# Nanobody design against a bacterial DUF4160 domain-containing protein

Target sequence: MAFNLKLPSLLAKMRWKVKIRDKERVEDPHFTIIRGTTTWRVGLRDGRFLDSGSWKDMPEDLRTVVQANLGRLRAAWDRMYPHNPVSGGEAGQDD

Starting nanobody, numbered sequentially along the chain: QVQLQESGGGLVQAGGSLRLSCAASGNIIKRDMNGWYRQAPGKEREFVAAIDIDDITFYADSVKGRFTISRDNAKNTVYLQMNSLKPEDTAVYYCASGFQRYWGQGTQVTVSS

A model of the two together, with the target as the first chain:
């Protein structure tokens, strides 16, 4: 029951994927960007990369699609992880 | 309670400049994704500019070279410097923070020919 965001065909042909994985986790709500074998986890609350990575490495059209679909990504997370919803950790983390 | 307040909008002639400010209340500007969006009458809201947690900036093609986003963490404020304004830039400009979780009320920018 992973959620996969539909991408424009050019991004899909270039092996980009955006998904919410179905593993239960304690960590902050996030989605996963995938290119081939490389993955990046991105926080749904703040857009921070949880591991390594930066928005500078992402194509402009990928950034646009993600930004247009944050509501869907958040709803999918909350459905899959109702005990750890996106709204439950609002503004609680210091640098 | 998170609030964003835009200011700096107004009427300007083509070729002119405006500087928009987005001041935040609370402690939500902690190096997260902040951005500016705009919506013209009859159109969908569109991306204008963003600044990420590492201060890397991104711009829509239509504004590259003319607009500059910046952030002052000490003042909890994000700015959009708009130069060489065109009538096509006329819109309500919205500031967003927390990866589009929080939005301001918008400020009108009108560029006359």
């Amino acid at each position: 029951m992973a959620f996969n965001l539909k991408l424009p065909s050019l991004l899909a042909k270039m092996r980009w994927k955006v998904k919410i994985r179905d593993k239960e986790r304690v960590e902050d709500p996030h989605f996963t960007i995938i290119r081939g074998t490389t993955t990046w986890r991105v926080g749904l609350r703040d857009g921070r990369f949880l591991d390594s990575g930066s928005w500078k490495d992402m194509p402009e059209d990928l950034r646009t699609v993600v930004q247009a679909n944050l509501g869907r990504l958040r709803a999918a997370w909350d459905r899959m992880y109702p005990h750890n919803p996106v709204s439950g950790g609002e503004a609680g983390q210091d640098d | 309670q998170v609030q964003l307040q835009e200011s700096g909008g107004g009427l300007v002639q083509a070729g002119g400049s405006l500087r928009l400010s987005c001041a935040a209340s609370g402690n939500i500007i902690k190096r997260d994704m902040n951005g500016w969006y705009r919506q013209a009458p009859g159109k969908e809201r569109e991306f204008v500019a963003a600044i990420d947690i590492d201060d890397i900036t991104f711009y829509a093609d239509s504004v590259k070279g003319r607009f500059t986003i910046s952030r002052d963490n000490a003042k909890n404020t994000v700015y959009l410097q708009m130069n060489s304004l065109k009538p096509e830039d006329t819109a309500v400009y919205y500031c967003a923070s927390g990866f589009q979780r929080y939005w301001g009320q918008g400020t009108q920018v009108t560029v006359s020919s």

All structures and effects here are computed rather than measured, and real binding may differ.

## CDR1 and the target's Asp46 loop

Trial 1 is Asn27Phe + Lys30Arg + Asp32Thr, all in CDR1. Asn27 and Lys30 have no lasting contact with the target, and Asp32 grazes target Asp46. With these mutations, the predicted affinity rises, and the variant becomes the parent. Thr32 rests against Asp46 and hydrogen-bonds to its backbone, Arg30 brushes target Asp95, and Phe27 stays clear. Binder Lys64 loses its salt bridge to target Glu60. Removing a negative charge beside Asp46 plausibly helps, though no mutation is tested alone.

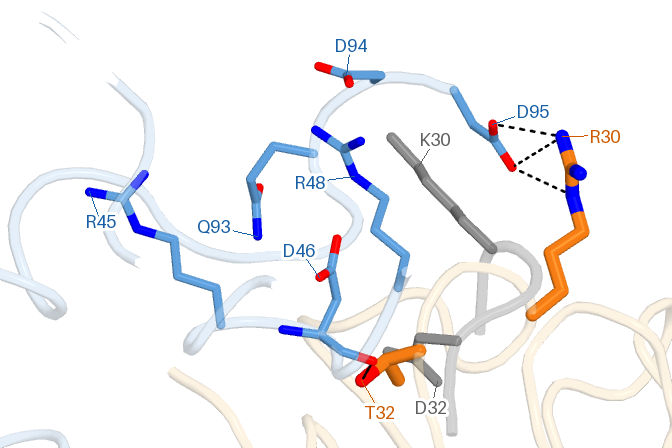
Asp32Thr and Lys30Arg near target Arg45, Asp46 and Asp95, with old side chains gray, new ones orange and target residues blue. These views use one predicted model apiece and draw its polar contacts as dashes; the description keeps to bonds found in a majority of the models.

## CDR3 and the flanking loops

Trial 2 is Ile28Pro + Arg30Leu + Phe99Trp. In CDR1, Ile28 lies against target Asp95 and Arg30 brushes it. In CDR3, Phe99 sits in a pocket formed by target Phe31, Leu44, Asp46, Gly47, Trp55 and Leu70, with a backbone hydrogen bond to Arg74. The model says this set weakens the interface. Trp99 keeps those contacts, reaches target Val42 and Val66, and hydrogen-bonds to Gln67. However, positions 28 and 30 lose Asp95, and binder Phe58 leaves target Lys56. The larger ring may shift the fit, or the CDR1 losses may outweigh its gains.

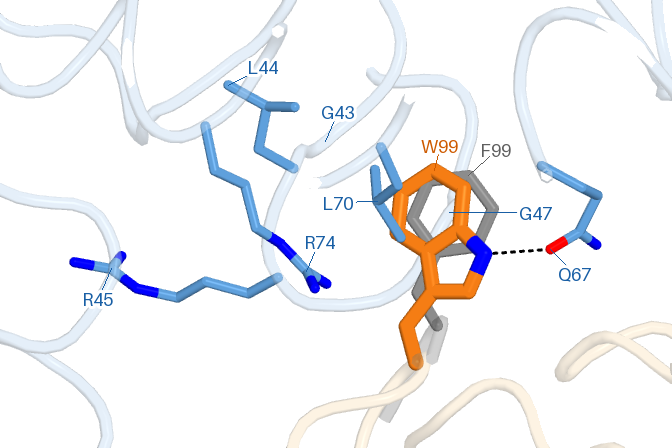
Phe99Trp among target Leu44, Gly47, Gln67, Leu70 and Arg74.

Trial 3 is Ile56Leu + Arg101Tyr. Ile56, in CDR2, lightly touches target Lys56. Arg101, in CDR3, lies along target Arg45 and Arg74, hydrogen-bonds to the Arg45 backbone and forms a salt bridge with Glu90. Against the parent, the pair is predicted to make a far poorer binder. The model cannot place it reliably, so its contacts are unknown. Tyrosine lacks arginine's charge and flexible reach, which may matter here.

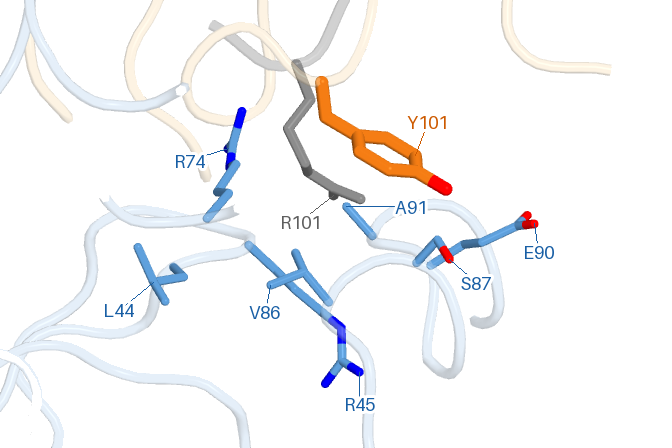
Arg101Tyr beside target Arg45, Arg74 and Glu90.

Trial 4 is Ile28Arg + Thr32Lys, replacing the CDR1 residues that meet target Asp95 and Asp46. If we introduce both, we expect much looser binding. No dependable binding mode emerges. Positive charges would seem to suit these aspartates, but a long lysine may not fit where threonine sits against the target's backbone.

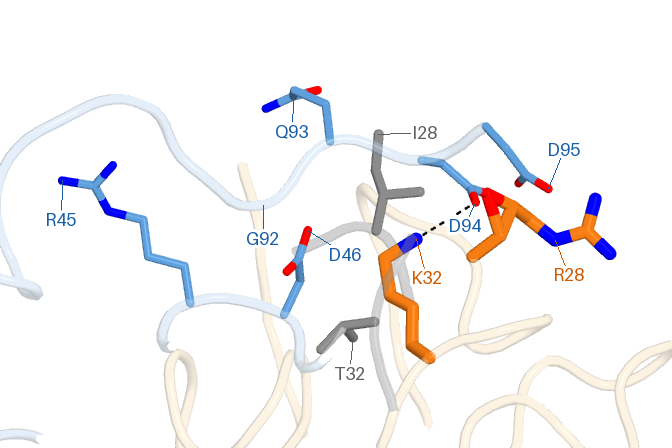
Thr32Lys and Ile28Arg near target Asp46, Asp94 and Asp95.

Trial 5 is Gly26Phe + Phe99Leu + Gln100Leu. Gly26, in CDR1, makes no steady contact, Phe99 fills the pocket, and Gln100 touches target Gln67 and Leu70, hydrogen-bonding to the Gln67 backbone. With these mutations, the computed affinity falls. The variant's position on the target is uncertain. Leucine probably fills the pocket less well than a flat ring, and at position 100 it offers no side-chain hydrogen bond.

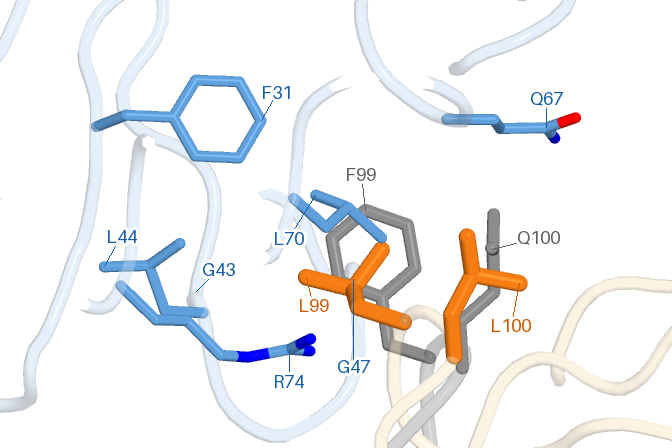
Phe99Leu and Gln100Leu laid onto the parent's pose, near target Phe31, Leu44, Gln67 and Leu70.

Trial 6 is Arg30Lys + Tyr59Leu + Phe99Arg. Besides the pocket residue, it changes Arg30, which skims target Asp95, and CDR2's Tyr59, which skims target Glu60. The model says the combination greatly weakens the interface, and it finds no trustworthy arrangement. The likeliest cause is a positive charge placed in a largely nonpolar pocket, close to target Arg74.

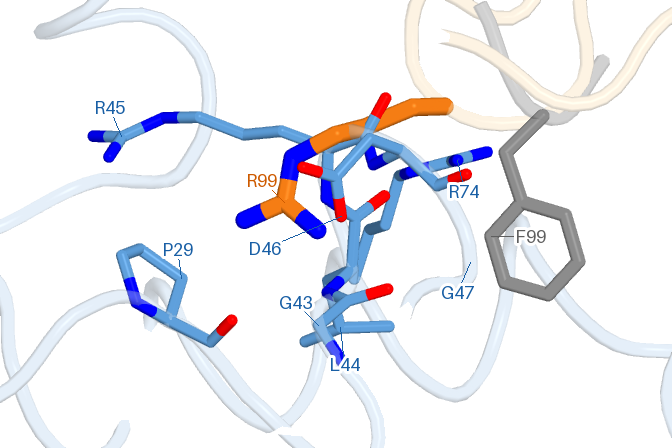
Phe99Arg laid onto the parent's pose, near target Leu44, Asp46, Gly47 and Arg74.

## CDR2 on the helical face, alongside CDR1

Trial 7 is Arg31Lys + Phe58Ile. Arg31, in CDR1, forms a salt bridge with target Asp95, while Phe58, in CDR2, covers Trp55, Lys56 and Arg63 on the target's helices. The variant is predicted to be a far poorer binder than the parent. Its docking is unresolved. Isoleucine may suit this partly polar surface badly, having neither a broad ring nor hydrogen-bonding groups, and lysine may not reproduce arginine's geometry.

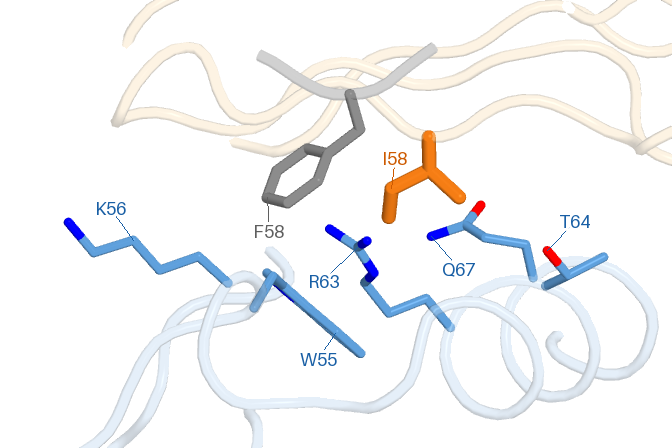
Phe58Ile facing target Trp55, Lys56, Arg63, Thr64 and Gln67.

Trial 8 is Arg31Tyr + Phe58Trp + Phe99Ile, changing the Asp95 salt bridge, the helix contact and the pocket residue together. If we introduce all three, the prediction is much looser binding. There is no reliable complex to inspect. Tyr31 gives up the charge, Trp58 adds bulk and Ile99 removes the pocket's ring, and any of these could be responsible.

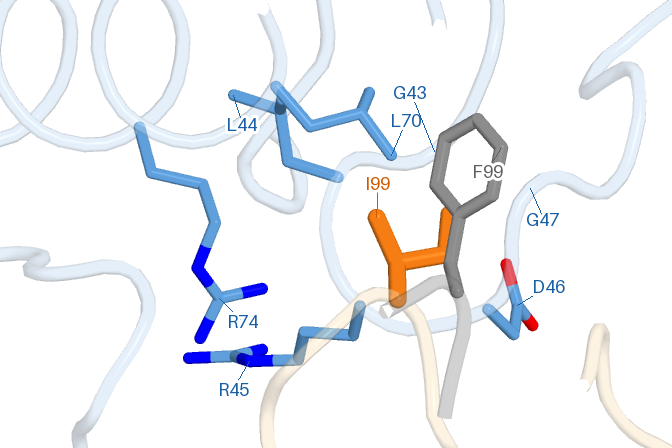
Phe99Ile among target Leu44, Asp46, Gly47, Leu70 and Arg74.

Trial 9 is Thr32Asn + Ile56Asp. Thr32 hydrogen-bonds to the backbone of target Asp46, and Ile56 is at the edge of target Lys56. With this pair, the predicted affinity stays about where it was, and the parent is kept. Asn32 still touches Asp46 but lacks the hydrogen bond, while Asp56 settles against Lys56 without a salt bridge. Either both positions tolerate small polar residues, or a loss and a gain cancel.

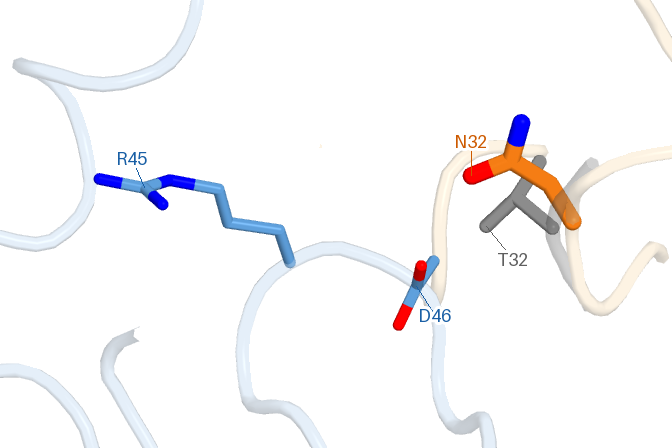
Thr32Asn beside target Arg45 and Asp46.

## CDR3 and the target's Arg45 and Arg74

Trial 10 is Ile28Val + Arg30Ser + Gly98Glu. Ile28 and Arg30 lie by target Asp95, and Gly98, in CDR3, just reaches target Arg45 and Arg74. The model says these mutations weaken the interface severely, and it cannot settle on a placement. Glutamate would complement the arginines in charge, but there may be no room for a side chain, or CDR3 may need glycine's flexibility.

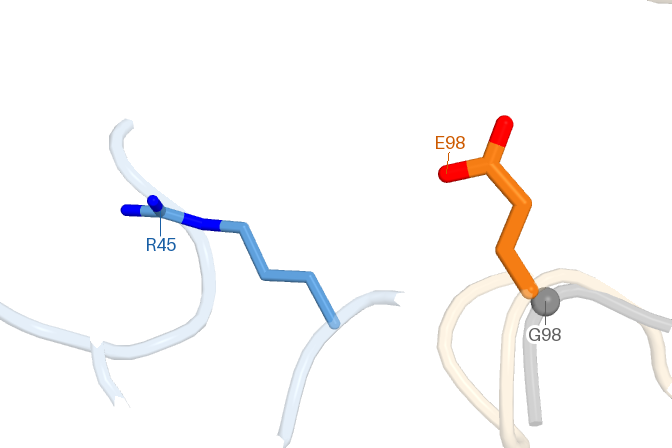
Gly98Glu next to target Arg45.

Trial 11 is Ile53Thr + Gln100Glu + Arg101Gln. Ile53, in CDR2, leans on target Arg48. Gln100 and Arg101 hydrogen-bond to the backbone at target Gln67 and Arg45, respectively, and Arg101 also pairs with Glu90. Relative to the parent, this is predicted to be a poorer binder. Its contacts cannot be assigned with confidence. Glutamate cannot donate a side-chain hydrogen bond, Gln101 cannot form a salt bridge, and threonine offers Arg48 less surface, so each may contribute.

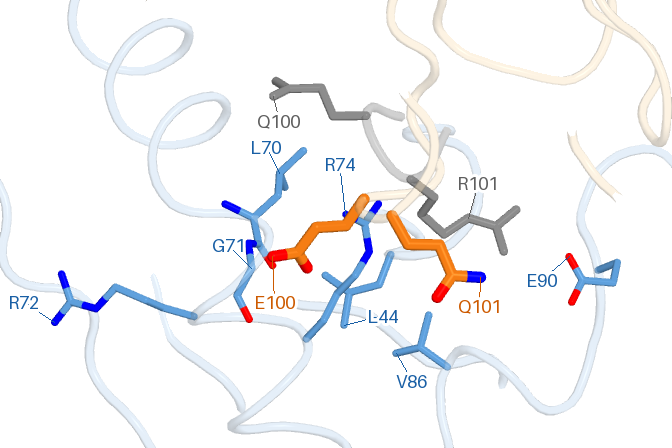
Arg101Gln and Gln100Glu laid onto the parent's pose, near target Leu70, Arg74 and Glu90.

Trial 12 is Gly98Glu + Arg101Lys, at the two CDR3 positions beside target Arg45 and Arg74. If we introduce them, we expect far looser binding. Again the model gives no credible complex. Sharing Gly98Glu with trial 10 casts suspicion on that mutation, although lysine may also be unable to match the hydrogen bonding of arginine's guanidinium group.

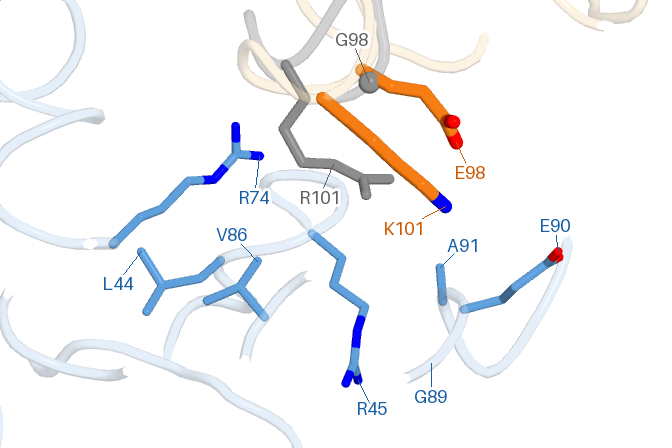
Arg101Lys and Gly98Glu near target Arg45, Arg74 and Glu90.

## CDR2 and the rim of the pocket

Trial 13 is Gly26Gln + Ile53Tyr. Gly26 has no regular partner on the target, and Ile53 rests on target Arg48. With these mutations, the predicted affinity rises sharply, and the variant becomes the parent. Tyr53 keeps the Arg48 contact and adds a hydrogen bond to the backbone of target Phe49, while Gln26 stays off the interface. Tyrosine is the likelier contributor, since its ring can lie along arginine while its hydroxyl reaches the backbone.

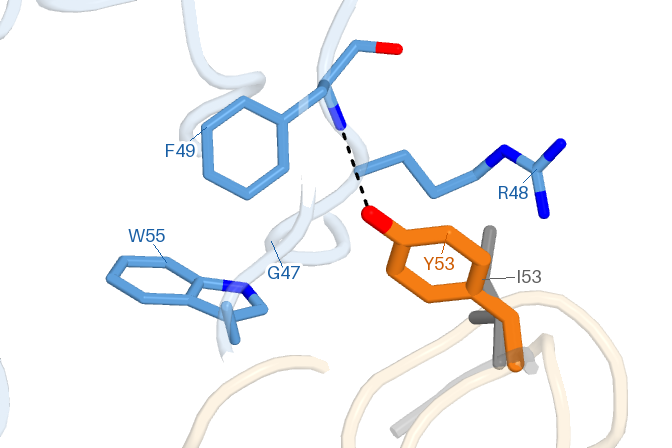
Ile53Tyr beside target Gly47, Arg48, Phe49 and Trp55.

Trial 14 is Tyr53Phe + Ile56Leu + Phe99Gly. Tyr53 engages target Arg48 and Phe49, Ile56 now sits against target Lys56, and Phe99 occupies the pocket. The model says this set greatly weakens the interface, leaving the binding mode undefined. Glycine would empty the pocket, and Phe53 lacks the hydroxyl. Ile56Leu also appears in trial 3, so it cannot be assumed harmless.

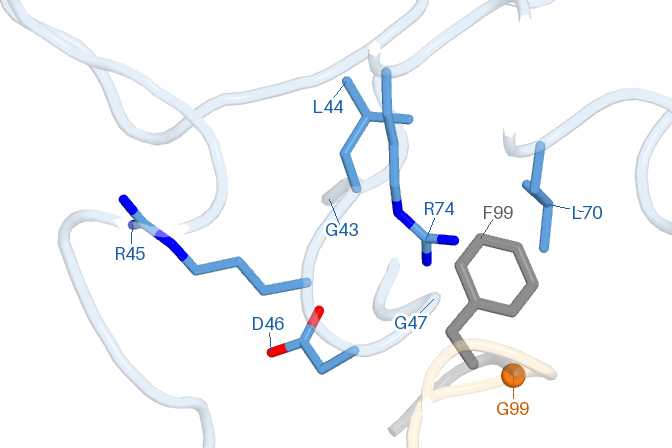
Phe99Gly laid onto the parent's pose, among target Leu44, Gly47, Leu70 and Arg74.

Trial 15 is Thr32Arg + Phe99Trp + Gln100Phe. Thr32 holds target Asp46, Phe99 is in the pocket, and Gln100 touches target Leu70. Against the parent, the variant is predicted to bind far more poorly. It has no well-defined place on the target. Trp99 still docks in trial 2, so crowding from the added Arg32 or Phe100 is a reasonable guess.

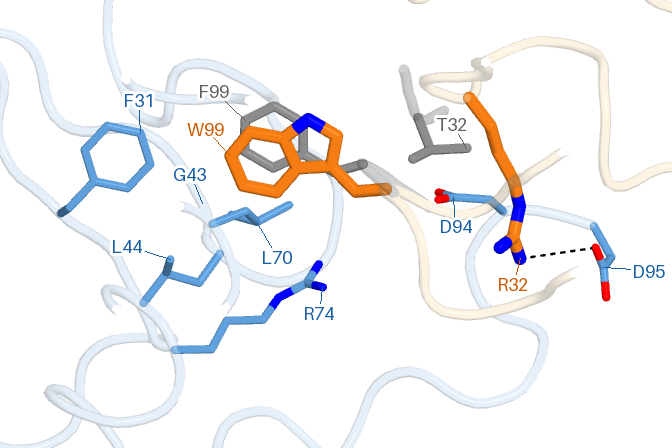
Phe99Trp and Thr32Arg, with target Phe31, Leu44, Leu70, Arg74 and Asp95.

Trial 16 is Ile28Val + Arg30Tyr + Phe58Gln. In this parent, Ile28 makes no steady contact, Arg30 forms a salt bridge with target Asp95, and Phe58 covers target Trp55, Lys56 and Arg63. If we introduce these mutations, the model expects tighter binding, and the variant becomes the parent. Gln58 lies along target Arg63 and hydrogen-bonds to Thr64, Gln67 and the Glu60 backbone. Binder Thr57 gains a backbone hydrogen bond with Arg63, and Ile56 picks up target Trp55 as Phe99 loses it. Val28 and Tyr30 have no lasting contacts, so the Asp95 bridge seems dispensable. Glutamine's amide probably suits this polar helix better than phenylalanine, or the isoleucine and tryptophan tried earlier.

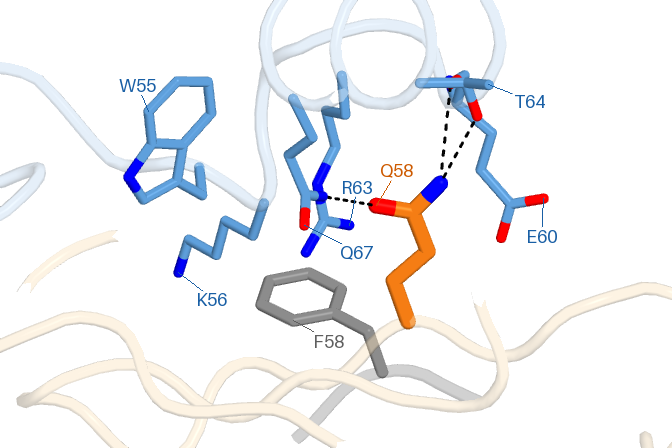
Phe58Gln facing target Trp55, Glu60, Arg63, Thr64 and Gln67.

Trial 17 is Thr32Ala + Phe99Gly. Thr32 rests against target Asp46, and Phe99 sits among target Phe31, Leu44, Asp46, Gly47 and Leu70. With both side chains cut back, the computed affinity falls steeply. The model cannot position the binder with any certainty. As in trial 14, an empty pocket is the most plausible cause.

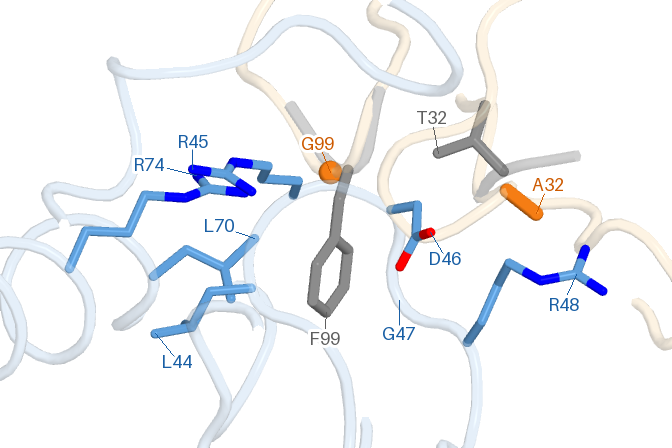
Phe99Gly and Thr32Ala laid onto the parent's pose, near target Leu44, Asp46, Leu70 and Arg74.

## The whole interface

The best design comes from trial 16. It carries Gly26Gln + Asn27Phe + Ile28Val + Lys30Tyr + Asp32Thr + Ile53Tyr + Phe58Gln and is predicted to bind far better than the starting nanobody, with a confidently modelled interface.

Final sequence: QVQLQESGGGLVQAGGSLRLSCAASQFVIYRTMNGWYRQAPGKEREFVAAIDYDDITQYADSVKGRFTISRDNAKNTVYLQMNSLKPEDTAVYYCASGFQRYWGQGTQVTVSS

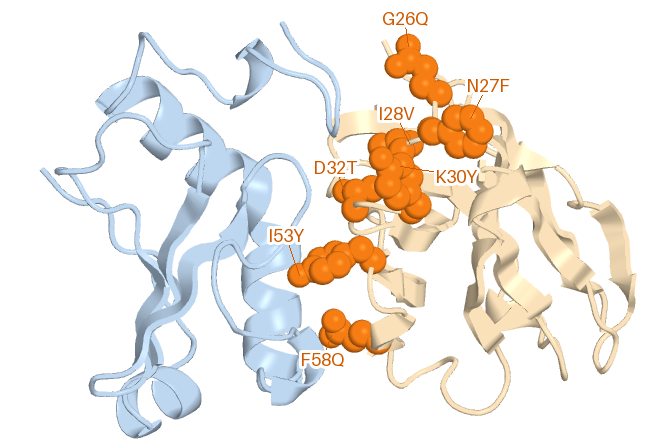
The final complex, with the target pale blue, the binder pale orange and side chains that differ from the start as orange spheres.

## What the target wants

The predictions favor phenylalanine at binder position 99, in the pocket lined by target Phe31, Leu44 and Leu70. Every variant that replaces it does worse, though always with other mutations present. They also favor keeping its neighbors: Gly98, Gln100 against target Gln67 and Leu70, and Arg101 at the Arg45 backbone. Binder Tyr102, never varied, hydrogen-bonds to target Glu90.

Along the target's loop from Asp46 to Phe49, the model prefers a small, neutral, polar residue at binder position 32 and tyrosine at 53. Binder Met33, also never varied, pairs backbone to backbone with Asp46. On the helix from Glu60 to Gln67, it prefers a side chain at binder position 58 that both donates and accepts hydrogen bonds, as glutamine does.

The predictions argue against emptying or charging the pocket, putting glutamate at binder position 98, and placing long basic residues at 32. Added charge pairs with the target's acidic tail appear unnecessary. Because all mutations are tested in groups, these preferences for single positions remain inferences.